The site on YhcF, a GntR-family DNA-binding transcriptional regulator from Erysipelotrichales, posed a problem of mixed chemistry. Acidic and basic side chains lay close together across its helices and loops, next to exposed backbone and a patch of aliphatic residues. A binder had to cover the greasy part while accommodating both kinds of charge and the polar groups between them.

The target sequence was: MNDFHANTPIYLQVMDDIKMQIMNGTLKPGDKLPSVRELASTLEVNPNTIQRAFVELEREGFMRTERAVGRFVADNQALIDECRDKQIKKIITLFIEQMQQLGISKEEILQYLKEDDYGRINSYSELK

The starting binder was an antibody Fv: VH: QVQLVQSGAEVKKPGASVKVSCKASGYDFSTYHMHWVRQAPGQGLEWMGYILALFNVAKYNEKFRGKATMTSDTSASTAYMELSSLRSDDTAVYYCARDDQDTEYLDYWGQGTTVTVSS VL: DIVMTQSPSTLSASVGDRVTITCKASQDIDNDLAWYQQKPGKAPKLLISDASSLQSGVPSRFSGSGSGTEFTLTISSLQPDDFATYFCQQSFSSPLTFGQGTKLEIK

Backbone model:
């Protein structure tokens, strides 16, 4: 996460990156995270920004704190699956909106998705 | 049972480059900083920088900016350091070392990789 | 950069001796100091963190003290396994810096 977008609070970008890595399995339940101090130094942000991101991740159920030990990825598969599903739907919605701005119908989008040139999908005809 | 195993010794000519690897096992590779430290013959220890795979962020001692490039491959639990435009004064042992996730004490070290630069 | 200066550069001692190695920082570093032991041809080994906290598996004859700018490593009764080079390292600010080392030799 070397670049932060100017239009979004930094702590939200840190949260979103951590959530993405939990959803894609890079961060696994039980993994220990760097301290607020060290991570803030690494990302070159205010420690309060990292602290806020961690507090919110814990409040949302993605992280847990063991006092005097550290912070860990929480074992909450139901939450992870729900968050992943919401993210997938968000990406699909944006994709469809952009295709419709090109004047392409939903039916035509499905036809494009059947072509081999887009991520090697040979049997995407099951998309409804 | 934390273990860091580095690639073997290298002999290079001036102007070449070299890529040293550090394979980690026994812990969660991506959430610990991996540091690189060099030791020239008969000399002390010199911190070069680190990489945190979790955010794919590298930080360099300014002395080595442009000389060293630190990367990682999380799927292989391996950190890399590439040295470019090698000179004879780049001859050293290069260590990878894991930190403690907090105050940057280096609690586990690789065995070191000797890089020799000679014409 | 924070300069770490060790003294002495070389120390000759016998088994059973009490030895003390000093590390001075060029500025106040609180207690953000580690001590490492390095034997010839081997990687350094972390002995002490936070100036005085002994790492797991390190013999109790090793101790550290100090804060601010002056720190000491003490070996209360020197053993054959302790002949090595010792380094201090500050973690107070980037870049991390090491002392130049103290070689502990058999008298």
């Amino acid at each position: 996460m070397n670049d932060f977008h100017a239009n979004t609070p930094i702590y939200l970008q840190v949260m979103d990156d951590i959530k993405m890595q939990i959803m894609n399995g890079t961060l696994k339940p039980g993994d220990k995270l760097p301290s607020v101090r060290e991570l803030a130094s690494t990302l070159e942000v205010n420690p309060n920004t990292i602290q806020r991101a961690f507090v919110e991740l814990e409040r949302e159920g993605f992280m847990r704190t063991e006092r005097a030990v550290g912070r860990f990825v929480a074992d909450n598969q139901a939450l992870i699956d729900e968050c992943r599903d919401k993210q997938i739907k968000k990406i699909i919605t944006l994709f469809i909106e952009q295709m419709q701005q090109l004047g392409i119908s939903k039916e035509e989008i499905l036809q494009y998705l059947k072509e081999d040139d887009y991520g090697r999908i040979n049997s995407y005809s099951e998309l409804k | 049972q934390v273990q860091l195993v580095q690639s073997g010794a290298e002999v290079k000519k001036p102007g070449a480059s070299v890529k040293v690897s550090c394979k980690a096992s026994g812990y969660d590779f991506s959430t610990y900083h991996m540091h690189w430290v060099r030791q020239a013959p008969g000399q002390g220890l010199e911190w070069m920088g680190y990489i945190l795979a979790l955010f794919n962020v590298a930080k360099y001692n300014e002395k080595f900016r442009g000389k060293a490039t630190m990367t990682s491959d999380t799927s292989a639990s391996t950190a890399y350091m590439e040295l470019s435009s090698l000179r004879s004064d780049d001859t050293a042992v290069y260590y990878c070392a894991r930190d403690d996730q907090d105050t940057e004490y280096l609690d586990y070290w690789g065995q070191g990789t000797t890089v020799t630069v000679s014409s | 950069d924070i300069v770490m200066t060790q003294s002495p550069s070389t120390l000759s001692a016998s088994v059973g001796d009490r030895v003390t190695i000093t590390c001075k920082a060029s500025q106040d570093i609180d207690n953000d100091l580690a001590w490492y032991q390095q034997k010839p041809g081997k990687a350094p080994k972390l002995l002490i963190s936070d100036a005085s906290s002994l790492q797991s598996g390190v013999p109790s004859r090793f101790s550290g003290s100090g804060s601010g700018t002056e720190f000491t490593l003490t070996i209360s009764s020197l053993q054959p396994d302790d002949f090595a080079t010792y380094f201090c390292q500050q973690s107070f600010s980037s870049p991390l810096t090491f002392g130049q080392g103290t070689k502990l030799e058999i008298k």

Every structure and outcome described here came from prediction, and none from an experiment. HC and LC mark the binder's heavy and light chains, each numbered sequentially rather than by an antibody scheme. Each round was built on and compared with the working design, the best variant up to that point.

Round 1 replaced HC Glu104 with Tyr in CDR-H3, and the calculation strongly disfavored it. The glutamate had rested against target Glu38, putting two negative charges side by side. Tyrosine removed one of those charges, yet the variant could not be placed on the target with confidence, so there were no new contacts to explain the result. The starting sequence remained the working design.

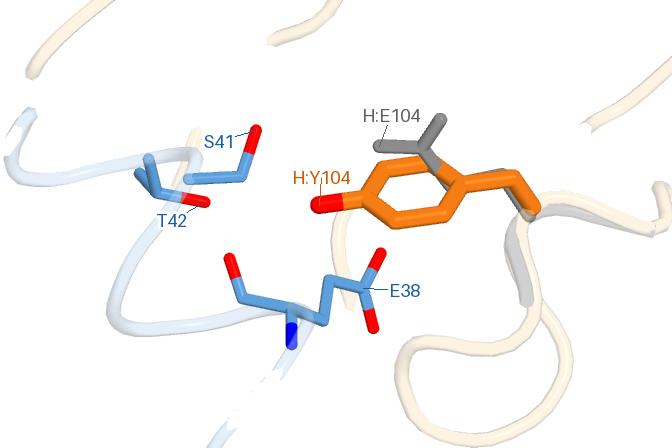
HC Glu104 to Tyr, laid onto the earlier design's pose, with the old side chain in gray, the new one in orange and target Glu38, Ser41 and Thr42 in blue. Dashes in these pictures mark polar contacts in a single prediction; the discussion ignores those that don't recur across predictions.

In round 2, HC Thr103 to Lys, also in CDR-H3, came out ahead in the prediction. The threonine had only grazed target Arg37. The lysine brought its own positive charge near that arginine, and HC Leu52 lost its contact with target Pro34. Neither change would ordinarily be expected to help, so the contacts did not account for the gain. HC Lys103 was carried forward.

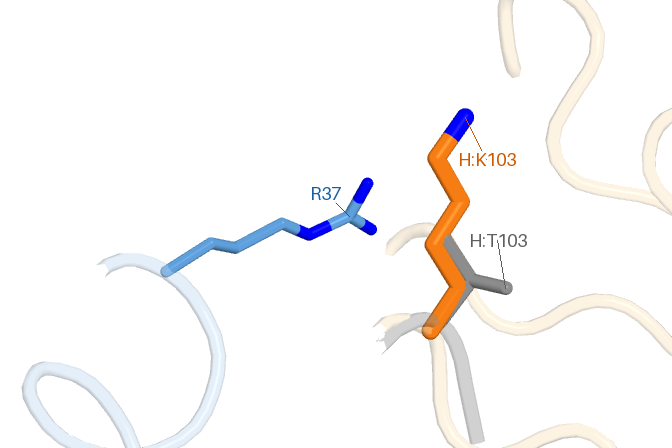
HC Thr103 to Lys beside target Arg37.

Round 3 combined HC Phe55 to Tyr in CDR-H2 with HC Asp99 to Leu in CDR-H3, and the pair ranked far lower. The phenylalanine had nestled among target Met1, Asp17, Ile18, Leu39 and Leu43, with a main-chain hydrogen bond to that methionine, while the aspartate had sat near the like charge of target Glu38. No reliable complex emerged for the variant. A hydroxyl may have been costly to bury in such largely nonpolar surroundings, or the leucine may have disturbed CDR-H3. The two effects could not be separated, and neither replacement was kept.

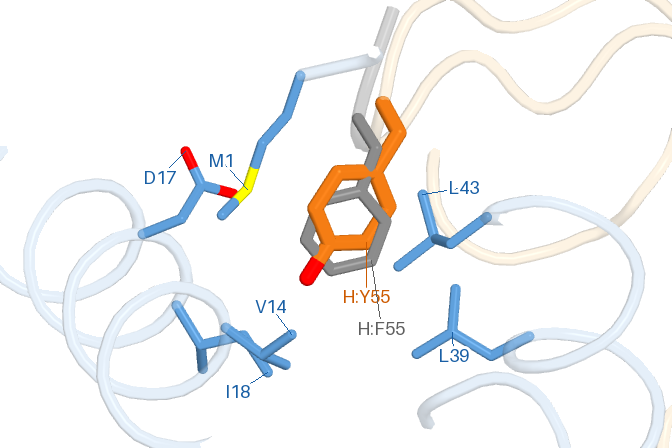
HC Phe55 to Tyr among target Met1, Val14, Asp17, Ile18, Leu39 and Leu43.

HC Leu54 to His, the CDR-H2 replacement of round 4, was predicted to be severely damaging. The leucine side chain had lain against target Leu27 while its backbone hydrogen-bonded to target Gln21. With histidine there, the binder's position became uncertain. A polar, flat imidazole was plausibly a poor substitute for a branched hydrocarbon facing another leucine, and HC Leu54 stayed.

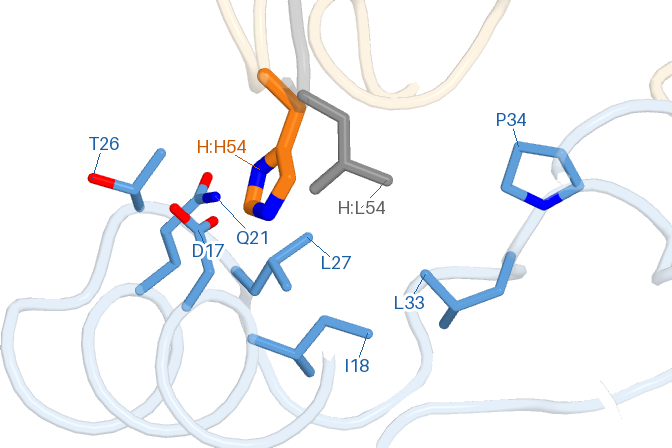
HC Leu54 to His, laid onto the earlier design's pose, with target Gln21, Leu27, Leu33 and Pro34 among the residues shown.

Round 5 tried HC Asp28 to Glu in CDR-H1, which ranked about level with the working design. Both acids touched target Asp31, so the extra methylene left the pairing of negative charges in place. Elsewhere, HC Tyr50 gained packing against target Thr42 and HC Leu54 against target Pro34, without a clear benefit. The replacement was not adopted.

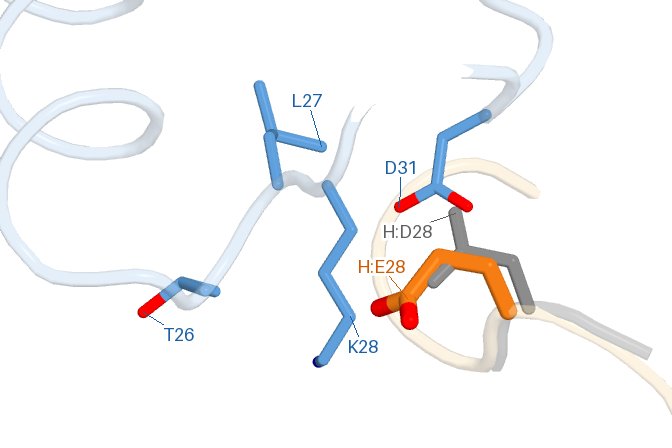
HC Asp28 to Glu near target Thr26, Leu27, Lys28 and Asp31.

In round 6, HC Lys103 to Trp came out far behind in the prediction. The lysine had been close to target Arg37, and although tryptophan removed that like-charge pairing, it gave no dependable binding arrangement. Since threonine and lysine had both been accommodated at this CDR-H3 position, the large, rigid indole may have been too bulky. The working design kept its lysine.

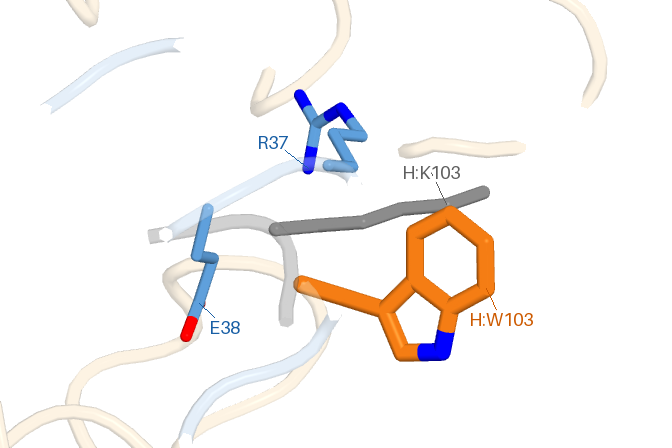
HC Lys103 to Trp beside target Arg37 and Glu38.

Round 7 made HC Asp28 to Lys, and the calculation favored it. Where the aspartate had met target Asp31 with the same charge, the lysine formed a salt bridge and also hydrogen-bonded to the backbone of target Thr26, though it came near the positive charge of target Lys28. HC Leu52 and HC Leu54 both picked up contact with target Pro34, the backbone of HC Lys103 bonded to target Glu38, and the charge of HC Glu104 no longer lay close to that glutamate. Because a longer acid at position 28 had made little difference, charge reversal was the likely source of the gain. HC Lys28 joined the working design.

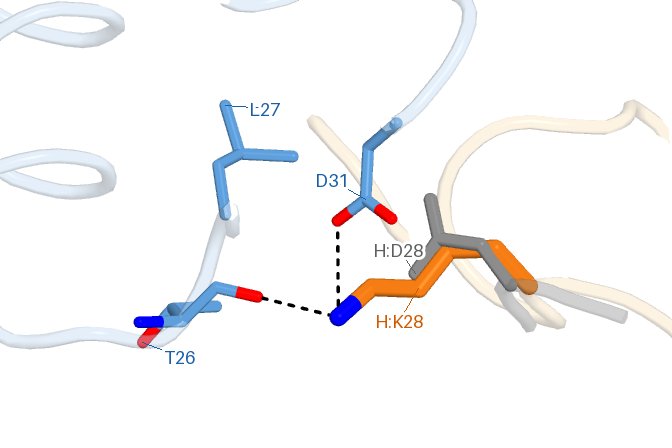
HC Asp28 to Lys with target Thr26, Leu27 and Asp31.

Round 8 paired HC Lys59 to Ser in CDR-H2 with HC Gln101 to Trp in CDR-H3, a combination heavily disfavored by the calculation. The lysine had hydrogen-bonded to the backbone of target Ser41. The glutamine had fitted closely along a target loop, touching Lys32 and Pro34 and bonding to the backbone of Lys32 and Ser35. The variant had no trustworthy placement. Serine may have been too short to reach its partner, or tryptophan too large for the loop, but neither was tested alone. Both were dropped.

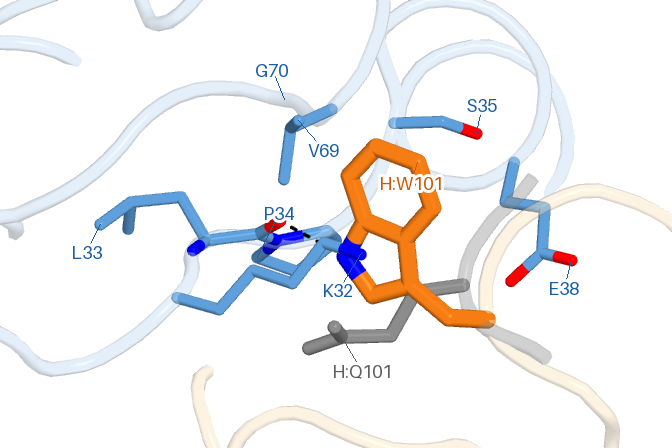
HC Gln101 to Trp with target Lys32, Leu33, Pro34, Ser35, Glu38, Val69 and Gly70.

Round 9 paired HC Ser30 to His in CDR-H1 with HC Glu104 to Phe in CDR-H3, and together they were predicted to be advantageous. The serine had made no consistent contact, whereas the histidine hydrogen-bonded to target Gln21 and leaned on target Thr26. The phenylalanine preserved the glutamate's backbone hydrogen bond and packing with target Glu38, and extended that packing to target Ser41. HC Leu54 also reached target Leu33. Both replacements were carried forward, and neither could be given sole credit.

The contrast with round 1 showed that an aromatic ring at HC position 104 was no guarantee of improvement. The tyrosine hydroxyl might have been the difficulty, but the two variants also differed at HC positions 28, 30 and 103.

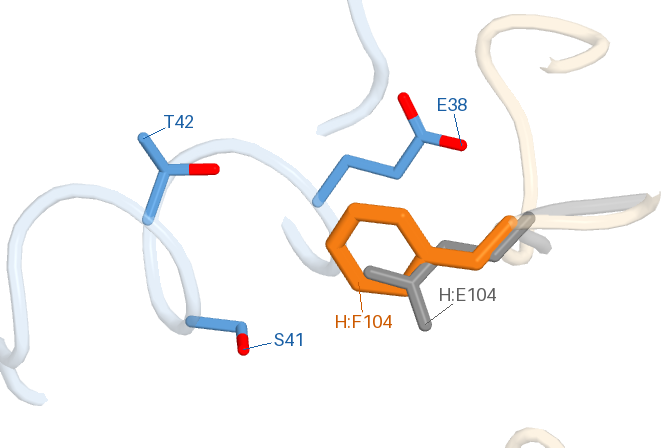
HC Glu104 to Phe with target Glu38, Ser41 and Thr42.

With LC Asp32 to Pro in CDR-L1, the round 10 variant ranked much lower. The aspartate had formed a salt bridge with target Arg37, which the proline scarcely reached. Packing was also lost between HC Lys103 and that arginine, and between HC Leu54 and target Leu33. Proline offered little in place of the salt bridge, and its constrained backbone may have distorted the loop. It was not retained.

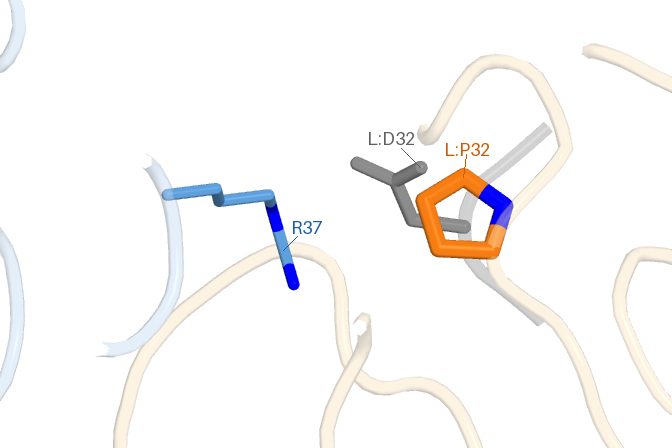
LC Asp32 to Pro beside target Arg37.

Round 11 tested LC Asp32 to Tyr, which was predicted to be tolerated, with no clear gain or loss. The salt bridge gave way to packing of the tyrosine against target Arg37, and the backbone of LC Phe92 gained a hydrogen bond to the same arginine. HC Lys103 lost both its packing and its like-charge proximity there. The salt bridge therefore appeared dispensable when other contacts took its place. The working design kept LC Asp32.

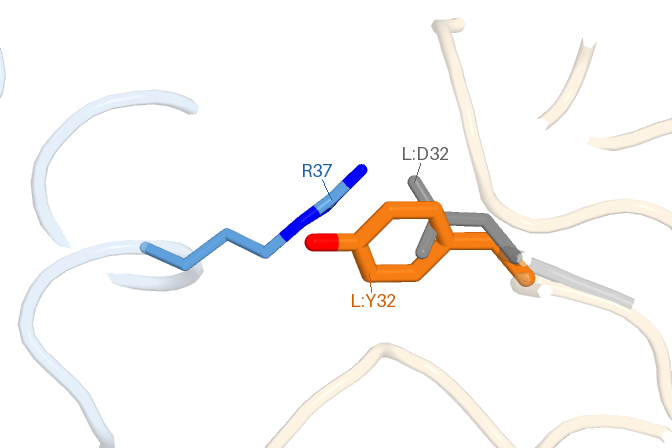
LC Asp32 to Tyr beside target Arg37.

In round 12, HC Asp102 to Met in CDR-H3 fell far behind in the prediction. Both residues made the same backbone hydrogen bonds to target Ser35 and Glu38, so the local contacts did not explain the drop. The losses lay farther away, where HC His30 gave up its hydrogen bond to target Gln21 and HC Leu54 parted from target Leu33 and Pro34. The aspartate may have supported a loop shape that helped seat the other CDRs, and it was left in place.

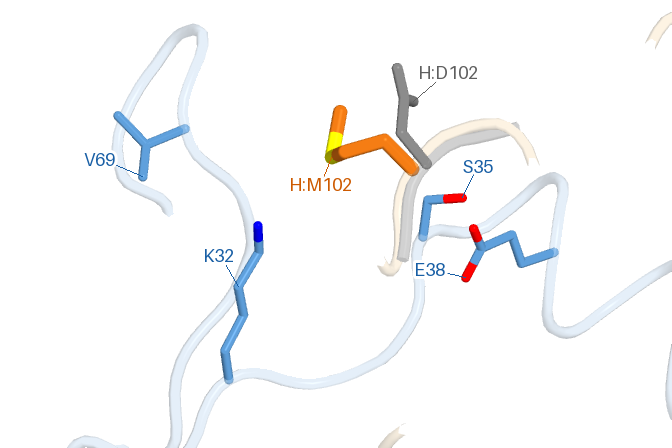
HC Asp102 to Met with target Lys32, Ser35, Glu38 and Val69.

LC Asp32 to Glu, in round 13, was neither favored nor disfavored by the calculation. The longer acid kept the salt bridge with target Arg37. As in round 11, the backbone of LC Phe92 bonded to the arginine while HC Lys103 lost contact with it. The flexible arginine side chain could presumably adapt to either acid, and the working design was unchanged.

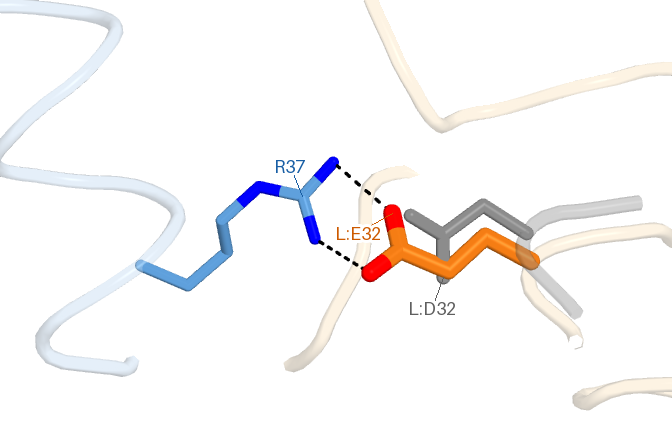
LC Asp32 to Glu beside target Arg37.

Round 14 introduced HC Tyr50 to Arg in CDR-H2 and came out roughly even. The tyrosine had both hydrogen-bonded to target Thr42 and packed against it. Arginine gave up the packing but bonded to target Ser41 as well as Thr42. HC His33 traded packing with target Pro34 for packing with Thr42, HC Phe55 reached target Val14, and the backbone of HC Gln101 bonded to target Glu38. These rearrangements brought no net predicted advantage, and the arginine was not carried forward.

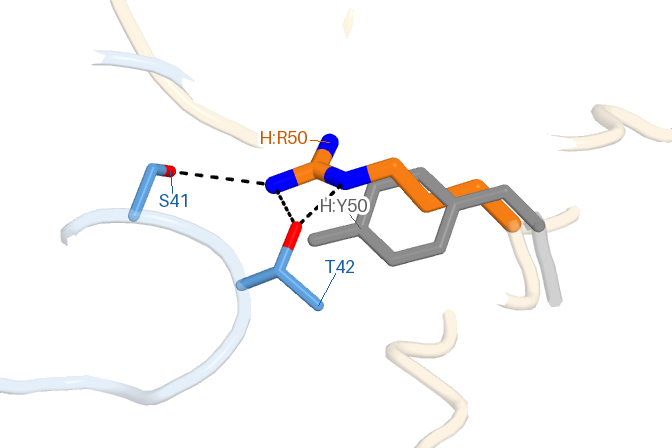
HC Tyr50 to Arg with target Ser41 and Thr42.

In round 15, HC Tyr50 to Phe ranked about the same as the working design. Removing the hydroxyl cost the hydrogen bond to target Thr42, but the ring stayed against that residue. Together with the arginine result, this suggested that either packing or hydrogen bonding could serve at this position. HC Tyr50 was kept.

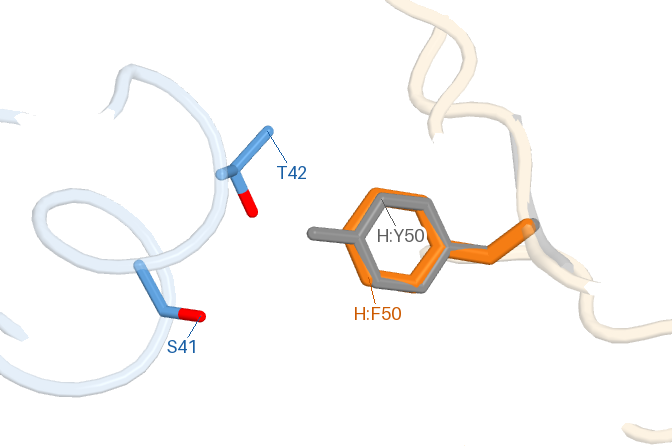
HC Tyr50 to Phe with target Ser41 and Thr42.

The best design overall was the one from round 9, carrying HC Asp28 to Lys, HC Ser30 to His, HC Thr103 to Lys and HC Glu104 to Phe. It ranked far higher than the start, and its interface was predicted with confidence.

Its sequence was: VH: QVQLVQSGAEVKKPGASVKVSCKASGYKFHTYHMHWVRQAPGQGLEWMGYILALFNVAKYNEKFRGKATMTSDTSASTAYMELSSLRSDDTAVYYCARDDQDKFYLDYWGQGTTVTVSS VL: DIVMTQSPSTLSASVGDRVTITCKASQDIDNDLAWYQQKPGKAPKLLISDASSLQSGVPSRFSGSGSGTEFTLTISSLQPDDFATYFCQQSFSSPLTFGQGTKLEIK

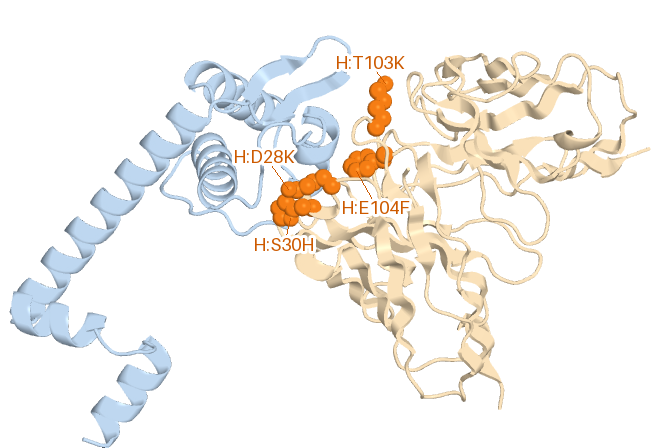
The whole final complex, with the target in pale blue, the binder in pale orange and the side chains that differ from the start as orange spheres.

Taken together, the predictions favored a binder with a nonpolar CDR-H2 tip and a closely fitted, mostly polar CDR-H3. HC Leu54 covered target Leu27, Leu33 and Pro34, and HC Phe55 sat against target Ile18, Leu39 and Leu43. HC Gln101 and HC Asp102 hydrogen-bonded along the target stretch from Lys32 to Glu38, largely through backbone atoms, with HC Thr31, His33 and Lys59 adding further polar contacts. The calculation preferred a positive side chain at HC position 28, opposite target Asp31, and lysine at HC position 103 for reasons the contacts left unclear. Histidine at HC position 30 and phenylalanine at HC position 104 were favored as a pair. There was more freedom at LC position 32, where either acid or tyrosine could partner target Arg37, and at HC position 50, which accepted Tyr, Phe or Arg.

The predictions argued against histidine at HC position 54, methionine at HC position 102, tryptophan at HC position 103 and proline at LC position 32, as well as tyrosine at HC position 104 in the starting background. They also disfavored HC Tyr55 with HC Leu99, and HC Ser59 with HC Trp101, although those replacements were judged only in pairs. Removing a like-charge pairing was not enough by itself to improve the ranking, and the favored designs preserved the nonpolar core and the backbone bonding along CDR-H3.